Designing an antibody Fv against ferrous iron transport protein A

This site on ferrous iron transport protein A from Allomuricauda mixes nonpolar side chains with acidic and basic ones, across helix, strand and loop. The chemical problem is to cover that surface without stranding its polar groups away from water. All structures and binding outcomes here are predictions, with no measurements behind them.

Target sequence: MATVADLTQGQKGIIKDFAEHVLPIKLLELGCLPGNSIELIQVAPLNDPIYINLSGSHIAIRRSLAELIELDIIEETQAL

Starting Fv: VH: QVQLVQSGAEVKKPGSSVKVSCKASGGTFSDYGFSWVRQAPGQGLEWMGGIDPEDGYTNYAQKFQGRVTITADESTSTAYMELSSLRSEDTAVYYCARGERPVDIEYDAFDVWGQGTLVTVSS VL: AIRMTQSPSSVSASVGDRVTITCRASQGIIDFLAWYQQKPGRAPKLLISTGSKLQSGVPSRFSGGGSGRGFTLTISSLQLEDFATYYCQQFFDSPITFGQGTKVEIK

Here is the predicted structure of the unmutated complex.
């Protein structure tokens, strides 16, 4: 199962589920909900946390929190 | 109370090495990244590198690559920085600093600093 | 490496003055910028993280603004204990880099 922690820089995913995990309310308020998008923007200088774009909001989250958020990873191809 | 306590001042000859320790108290040592920042007399702050004690990941500024080694010992909650092939330009105060707090979505820069260790390199 | 440029390099001011220090990044860093205060012989002290988040125990006369490439630190009414050197620092990308510092000194 792919999670936010599996994204590479610039890669996007659509939030699928966080199953039985309890996420911080601030993250839910920012739109961490099924159907919304997440993009990995940058990895911090010591490889944790990661900086993400969550539905237009730029935040930093620990990799351990990123592992709780299941995604459908978007594979982008050039338009033909 | 969270504290970072560094080893004492050192006087070194050119060409030698120095190893500075930084003992952390308070909090869980592996939950934080540790960095080393130096300041030459009358000058600004310069990041040398850091370590994540959880997995041992290290990252060094290119200027110091090959001369600096940063390590951590979780059993003693101590980070170390060793700088080799010392020159007079390495005379500075060396700080350890803690960052990357283990919070849900809150993240701070270097929120706790050691007191600094003066390293003087002279012949 | 992301270059951080502070201005002014120094400012002479009186108690009660409003002081504004600027910091520009050579590329966009969103809001991953911190401000530090350093007094002679002392370690730096974190004042503001993520551009505008005031740290616990820091007086409310300090505030941070800006995002992207341009950032400000403002001291709304300068006090005697505020005469120090101030540094900005980006923590968006490796290597971590600091501005060159701004010395705030008594007029």
């Amino acid at each position: 199962m792919a999670t936010v922690a599996d994204l590479t820089q610039g890669q996007k995913g659509i939030i699928k589920d966080f199953a039985e995990h309890v996420l911080p309310i601030k993250l839910l308020e920012l739109g961490c909900l099924p159907g919304n998008s997440i993009e990995l923007i940058q990895v911090a200088p010591l490889n944790d946390p990661i900086y993400i774009n969550l539905s237009g909001s730029h935040i930093a989250i620990r990799r351990s929190l990123a592992e709780l958020i299941e995604l459908d990873i978007i594979e982008e191809t050039q338009a033909l | 109370q969270v504290q970072l306590v560094q080893s004492g001042a050192e006087v070194k000859k050119p060409g030698s090495s120095v190893k500075v320790s930084c003992k952390a108290s308070g909090g869980t040592f592996s939950d934080y990244g540790f960095s080393w920042v130096r300041q030459a007399p009358g000058q600004g702050l310069e990041w040398m590198g850091g370590i994540d004690p959880e997995d041992g990941y290290t990252n060094y500024a290119q200027k110091f690559q090959g001369r600096v080694t940063i390590t951590a010992d979780e059993s003693t909650s101590t980070a170390y920085m060793e700088l080799s092939s010392l020159r007079s330009e390495d005379t500075a105060v060396y700080y350890c600093a803690r960052g990357e707090r283990p919070v849900d979505i809150e993240y701070d820069a270097f929120d706790v600093w050691g007191q600094g260790t003066l390293v003087t390199v002279s012949s | 490496a992301i270059r951080m440029t502070q201005s002014p390099s120094s400012v002479s001011a009186s108690v009660g003055d409003r002081v504004t220090i600027t910091c520009r990044a050579s590329q966009g860093i969103i809001d991953f910028l911190a401000w530090y205060q350093q007094k002679p012989g002392r370690a730096p002290k974190l004042l503001i993280s993520t551009g505008s988040k005031l740290q616990s125990g820091v007086p409310s006369r300090f505030s941070g603004g800006g995002s992207g490439r341009g950032f400000t630190l403002t001291i709304s009414s300068l006090q005697l204990e505020d005469f120090a050197t101030y540094y900005c620092q980006q923590f968006f990308d490796s290597p971590i880099t600091f501005g060159q510092g701004t010395k705030v000194e008594i007029k």

Binder residues carry HC (heavy chain) or LC (light chain), and unprefixed residues are the target's. Numbering is sequential along each chain. Every design is made from the incumbent, the best so far, which is initially the starting Fv.

1. HC Y107L and LC I30D/I96T replace a ring lying against P49, Y51 and A60, and isoleucines touching H58 and P45, respectively. Relative to the incumbent, predicted affinity decreases sharply. No reliable bound structure emerges, so the loss cannot be traced to any one replacement, and all are dropped.

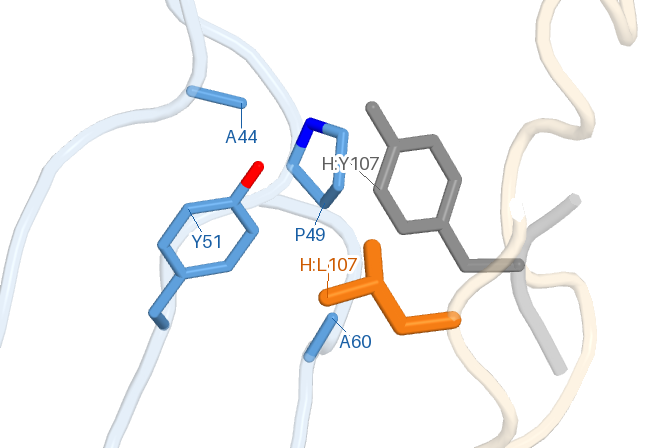
HC Y107L beside P49, Y51 and A60, with the old side chain gray, the new one orange and target residues blue. Dashes in these pictures mark polar contacts in a single prediction; only those that persist from model to model count as bonds in the text.

2. HC Y57R exchanges the tyrosine resting on L46 and N47 for arginine. It is expected to impair binding severely, and the incumbent stays. The variant cannot be placed with confidence, but a flexible, charged side chain may be a poor substitute for a flat ring against this loop.

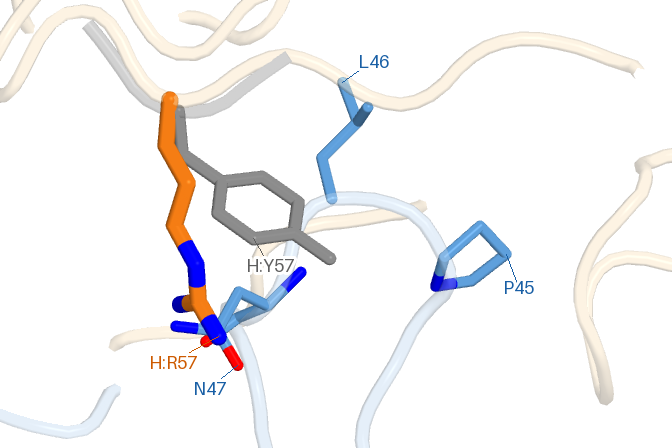
HC Y57R, laid onto the earlier design's pose, with P45, L46 and N47.

3. HC G50F/Y57N/E106Q alters a glycine grazing L46, the ring on L46 and N47, and a glutamate salt-bridged to K26. Under these replacements, modelled affinity goes down steeply, and none is kept. The binding geometry is uncertain; crowding, lost packing and lost charge pairing could all contribute.

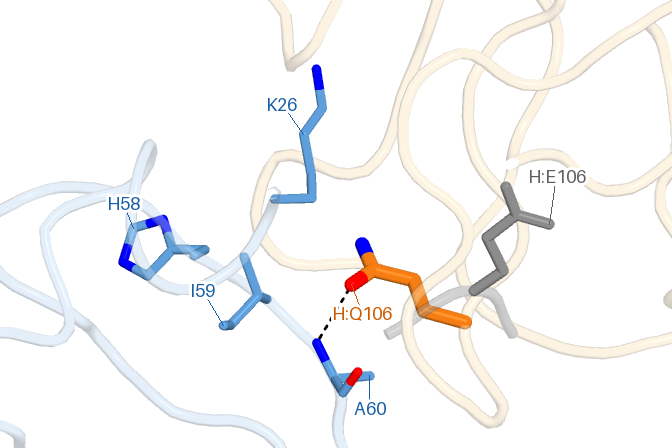
HC E106Q with K26, H58, I59 and A60.

4. HC Y57F removes only the hydroxyl from the ring on L46 and N47. It makes essentially no difference to predicted binding, so the tyrosine stays. Phenylalanine keeps both contacts, suggesting that the ring does the work.

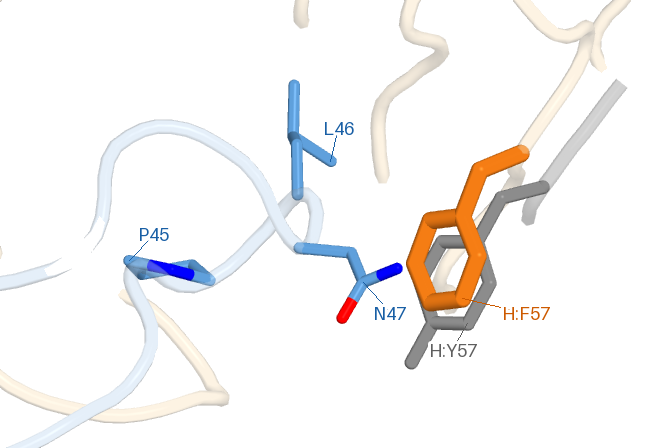
HC Y57F beside P45, L46 and N47.

5. HC E100K and LC I30Y/S94W change residues touching P49, H58 and P45, respectively. Computed affinity decreases greatly against the incumbent, which stands. With no dependable model of the complex, the charge reversal cannot be separated from the added bulk of two aromatics.

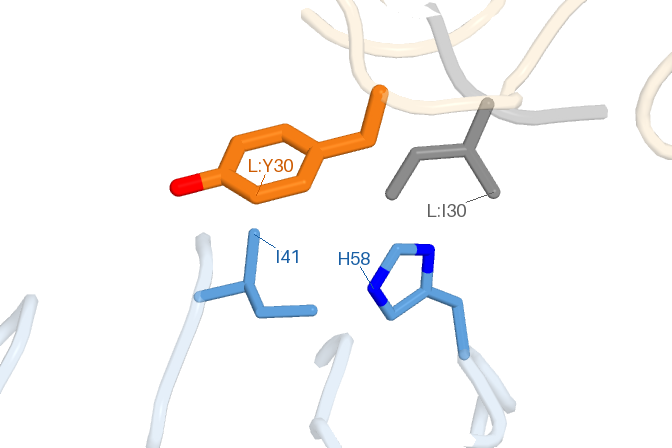
LC I30Y with I41 and H58.

6. HC G33L/D52N/I105F replaces a glycine just reaching L46, an aspartate close to the similarly charged D48, and an isoleucine against K26, L27 and I61. The combination is predicted to improve binding and becomes the incumbent. HC L33 now rests on L46, neutral HC N52 skims L46 and D48, and HC F105 adds P24, L30, I59 and L65 to the isoleucine's contacts. Elsewhere, HC P102 meets P49 and HC R101 lies against R62 despite their shared charge, while HC E54 loses its salt bridge to R62 and HC Y107 leaves A60. Fuller nonpolar burial and less acidic repulsion plausibly explain the gain, though no single replacement can be credited.

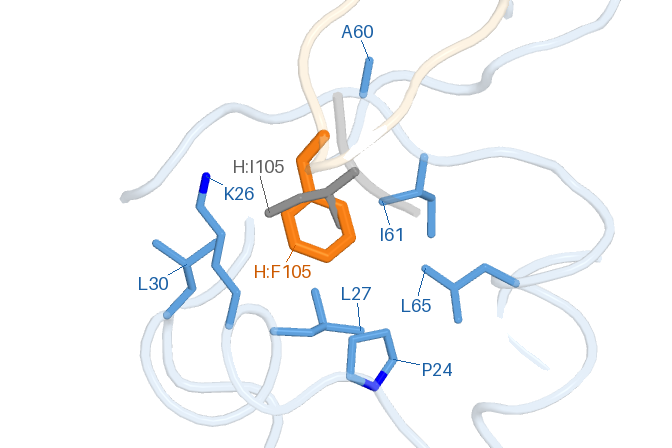
HC I105F among P24, K26, L27, L30, I61 and L65.

7. LC I30L reshapes the aliphatic side chain next to H58. Expected affinity holds steady, and isoleucine is retained. Leucine reaches I41 as well as H58, but the extra contact apparently adds little.

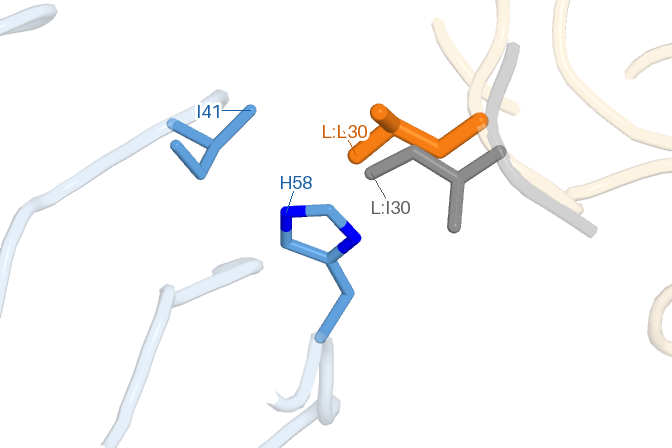
LC I30L beside I41 and H58.

8. HC Y57N puts a small amide in place of the ring covering L46 and N47. Predicted affinity decreases relative to the incumbent, which stays. Asparagine only brushes N47. Together with the arginine and phenylalanine results, this suggests that the loop prefers an aromatic face.

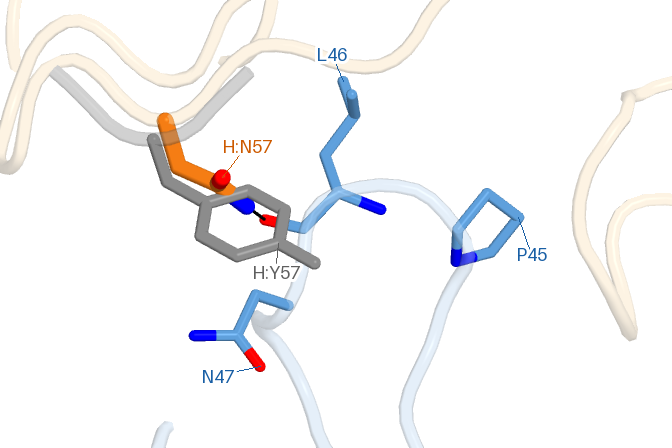
HC Y57N with P45, L46 and N47.

9. HC F34V/F105N and LC F92T remove three rings: one grazing L46, one in the nonpolar patch around L27 and I61, and one on I41, Q42 and Y51. The set is expected to impair binding badly and is discarded. HC V34 still grazes L46, HC N105 retains only I59, and LC T92 trades its packing for a backbone hydrogen bond to Q42. HC Y107 also loses Y51. Lost hydrophobic burial likely outweighs new contacts from HC D104 to K26 and LC I30 to I41.

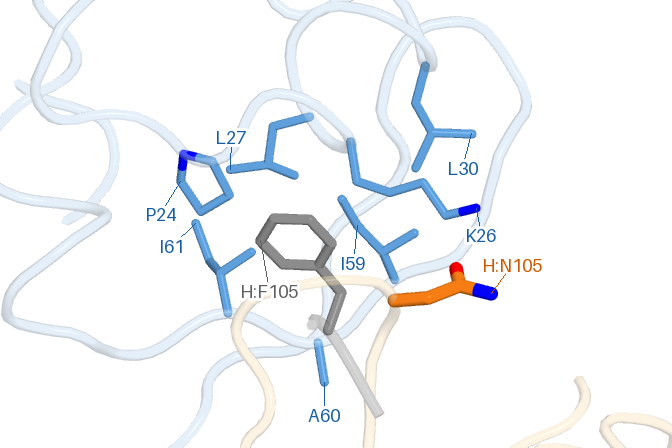
HC F105N among P24, K26, L27, L30, I59 and I61.

10. LC F32Y adds a hydroxyl to the ring against Y51. Modelled affinity goes up, and this design becomes the incumbent. The ring remains on Y51, and HC D104 gains contact with K26. The hydroxyl has no evident hydrogen-bond partner, so the contacts do not clearly explain the gain.

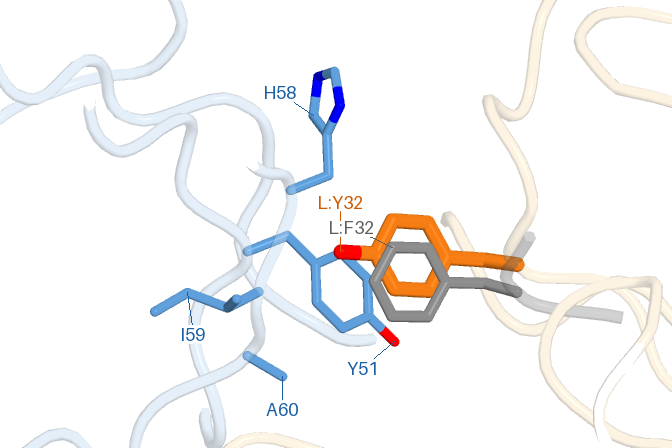
LC F32Y with Y51, H58, I59 and A60.

11. HC E106D and LC F92Y/D93L change a glutamate that now has no stable target contact, the ring on I41, Q42 and Y51, and an aspartate against Q42. Computed affinity decreases from that of the incumbent, which is kept. Both LC positions retain their partners and HC D106 has none. However, HC P102 loses a backbone hydrogen bond to R62, HC D104 leaves K26 and HC F105 leaves L30, suggesting a shift in CDR-H3.

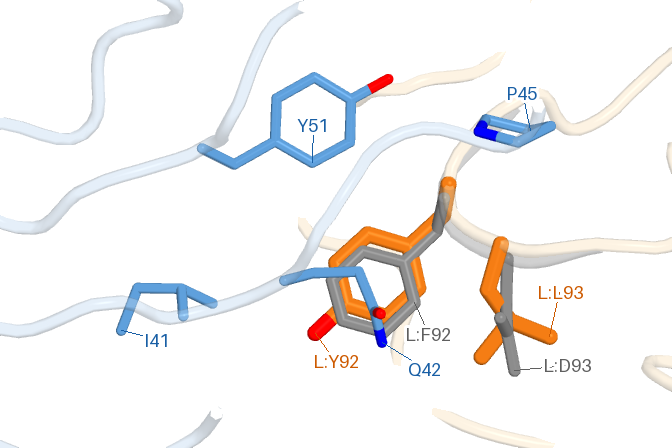
LC F92Y/D93L beside I41, Q42, P45 and Y51.

12. HC P102N replaces a proline that sits against P49, A60 and I61 and makes a backbone hydrogen bond to R62. It is predicted to impair binding and is not carried forward. Asparagine only skims A60, I61 and R62, although HC E54 regains its salt bridge to R62. Proline likely supplies both nonpolar surface and a restrained backbone.

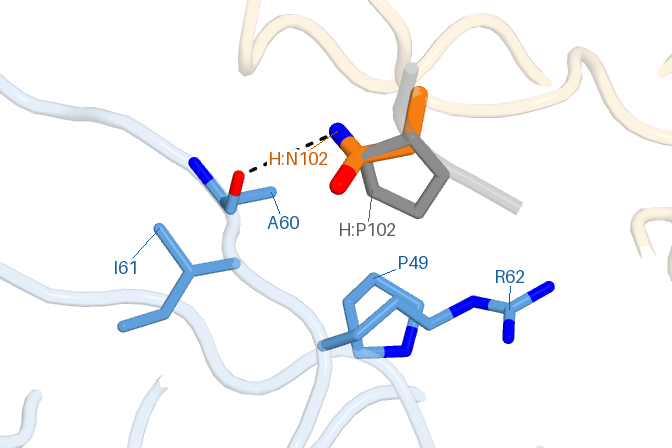
HC P102N with P49, A60, I61 and R62.

13. LC S94A takes the hydroxyl from a serine touching P45. Expected affinity holds steady, leaving the incumbent in place. Alanine touches P45 too, so the hydroxyl seems dispensable.

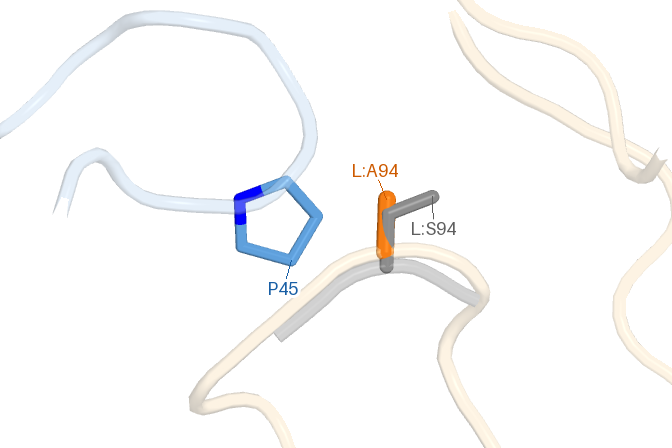
LC S94A next to P45.

14. HC N59W substitutes tryptophan for an asparagine hydrogen-bonded to the backbone of P45. Predicted affinity decreases markedly, and the incumbent remains. The bond disappears and tryptophan scarcely reaches L46. LC S94 loses P45 and HC P102 loses its bond to R62, though LC D93 gains a hydrogen bond to Q42. The bulky ring may displace the Fv from the target loop.

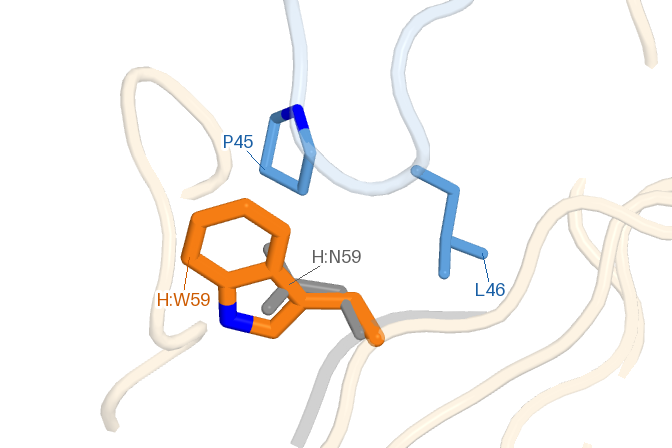
HC N59W beside P45 and L46.

15. HC D31G removes an aspartate that forms a salt bridge with R62 in the incumbent. It is expected to weaken binding, so the aspartate stays. Glycine makes no lasting contact, and HC P102 now lies against R62 without its hydrogen bond. HC E54 pairs with R62 and is no longer close to D48, which apparently does not compensate.

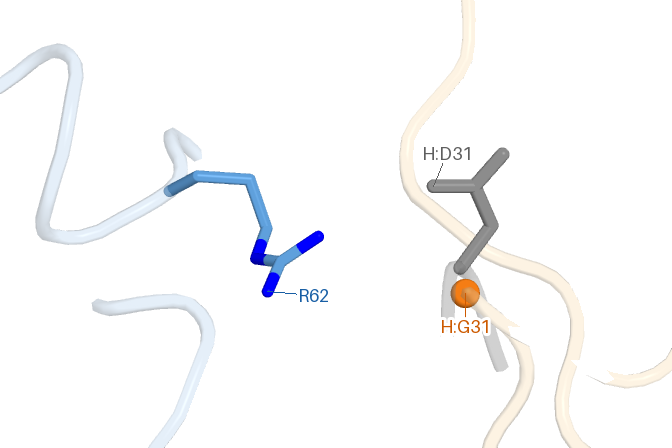
HC D31G with R62.

16. HC L33Y/F105E and LC I30A replace the leucine on L46, the ring in the patch around L27 and I61, and the isoleucine on H58. Modelled affinity goes down sharply, and the set is dropped. HC Y33 touches L46, D48 and P49 and hydrogen-bonds to the D48 backbone, but HC E105 keeps only I59 and LC A30 hardly meets H58. A carboxylate facing nonpolar residues is a plausible cause, though it is not tested alone.

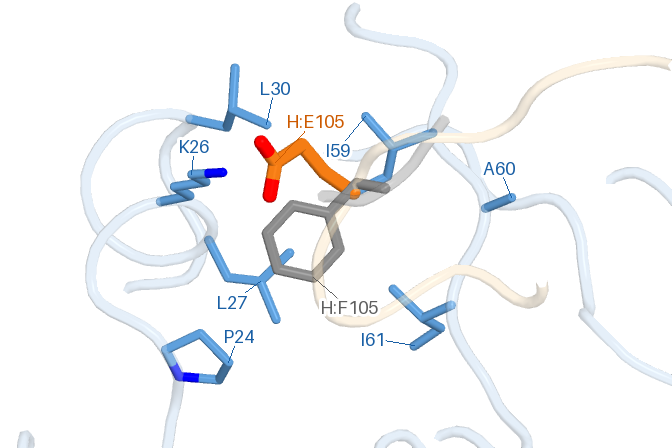
HC F105E among P24, K26, L27, L30, I59 and I61.

The best overall is design 10, carrying HC G33L/D52N/I105F and LC F32Y. It is predicted to bind better than the starting Fv, with moderate confidence in the modelled interface.

Final Fv: VH: QVQLVQSGAEVKKPGSSVKVSCKASGGTFSDYLFSWVRQAPGQGLEWMGGINPEDGYTNYAQKFQGRVTITADESTSTAYMELSSLRSEDTAVYYCARGERPVDFEYDAFDVWGQGTLVTVSS VL: AIRMTQSPSSVSASVGDRVTITCRASQGIIDYLAWYQQKPGRAPKLLISTGSKLQSGVPSRFSGGGSGRGFTLTISSLQLEDFATYYCQQFFDSPITFGQGTKVEIK

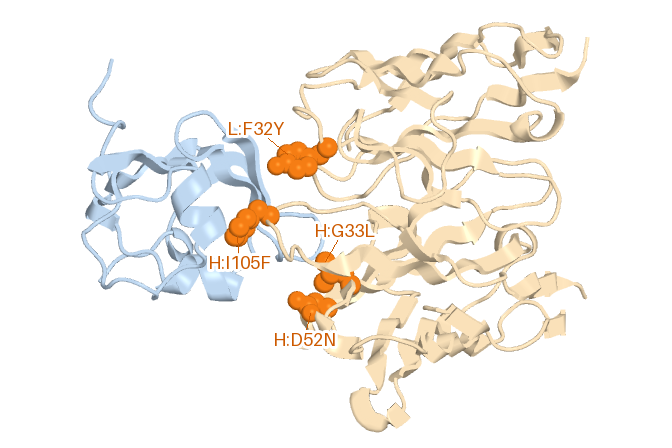
The final complex, with the target pale blue, the binder pale orange and side chains that differ from the start as orange spheres.

Against this target, the predictions favor a large hydrophobic side chain at HC 105 for the patch around L27, L30 and I61, proline at HC 102, and an aromatic ring at HC 57 over L46 and N47. Around Y51, they prefer tyrosine to phenylalanine at LC 32. The favored polar anchors are a compact amide at HC 59 for the P45 backbone and an acid at HC 31 for R62. Leucine at HC 33, a neutral residue at HC 52 and rings at HC 107 and LC 92 also fit, although the evidence there, as at HC 105, comes from combined replacements.

Conservative replacements at LC 30 and LC 94 leave predicted binding about the same. The predictions argue against trading interface rings for small or charged side chains, adding bulk at HC 59, and counting on a new hydrogen bond to repay lost hydrophobic packing.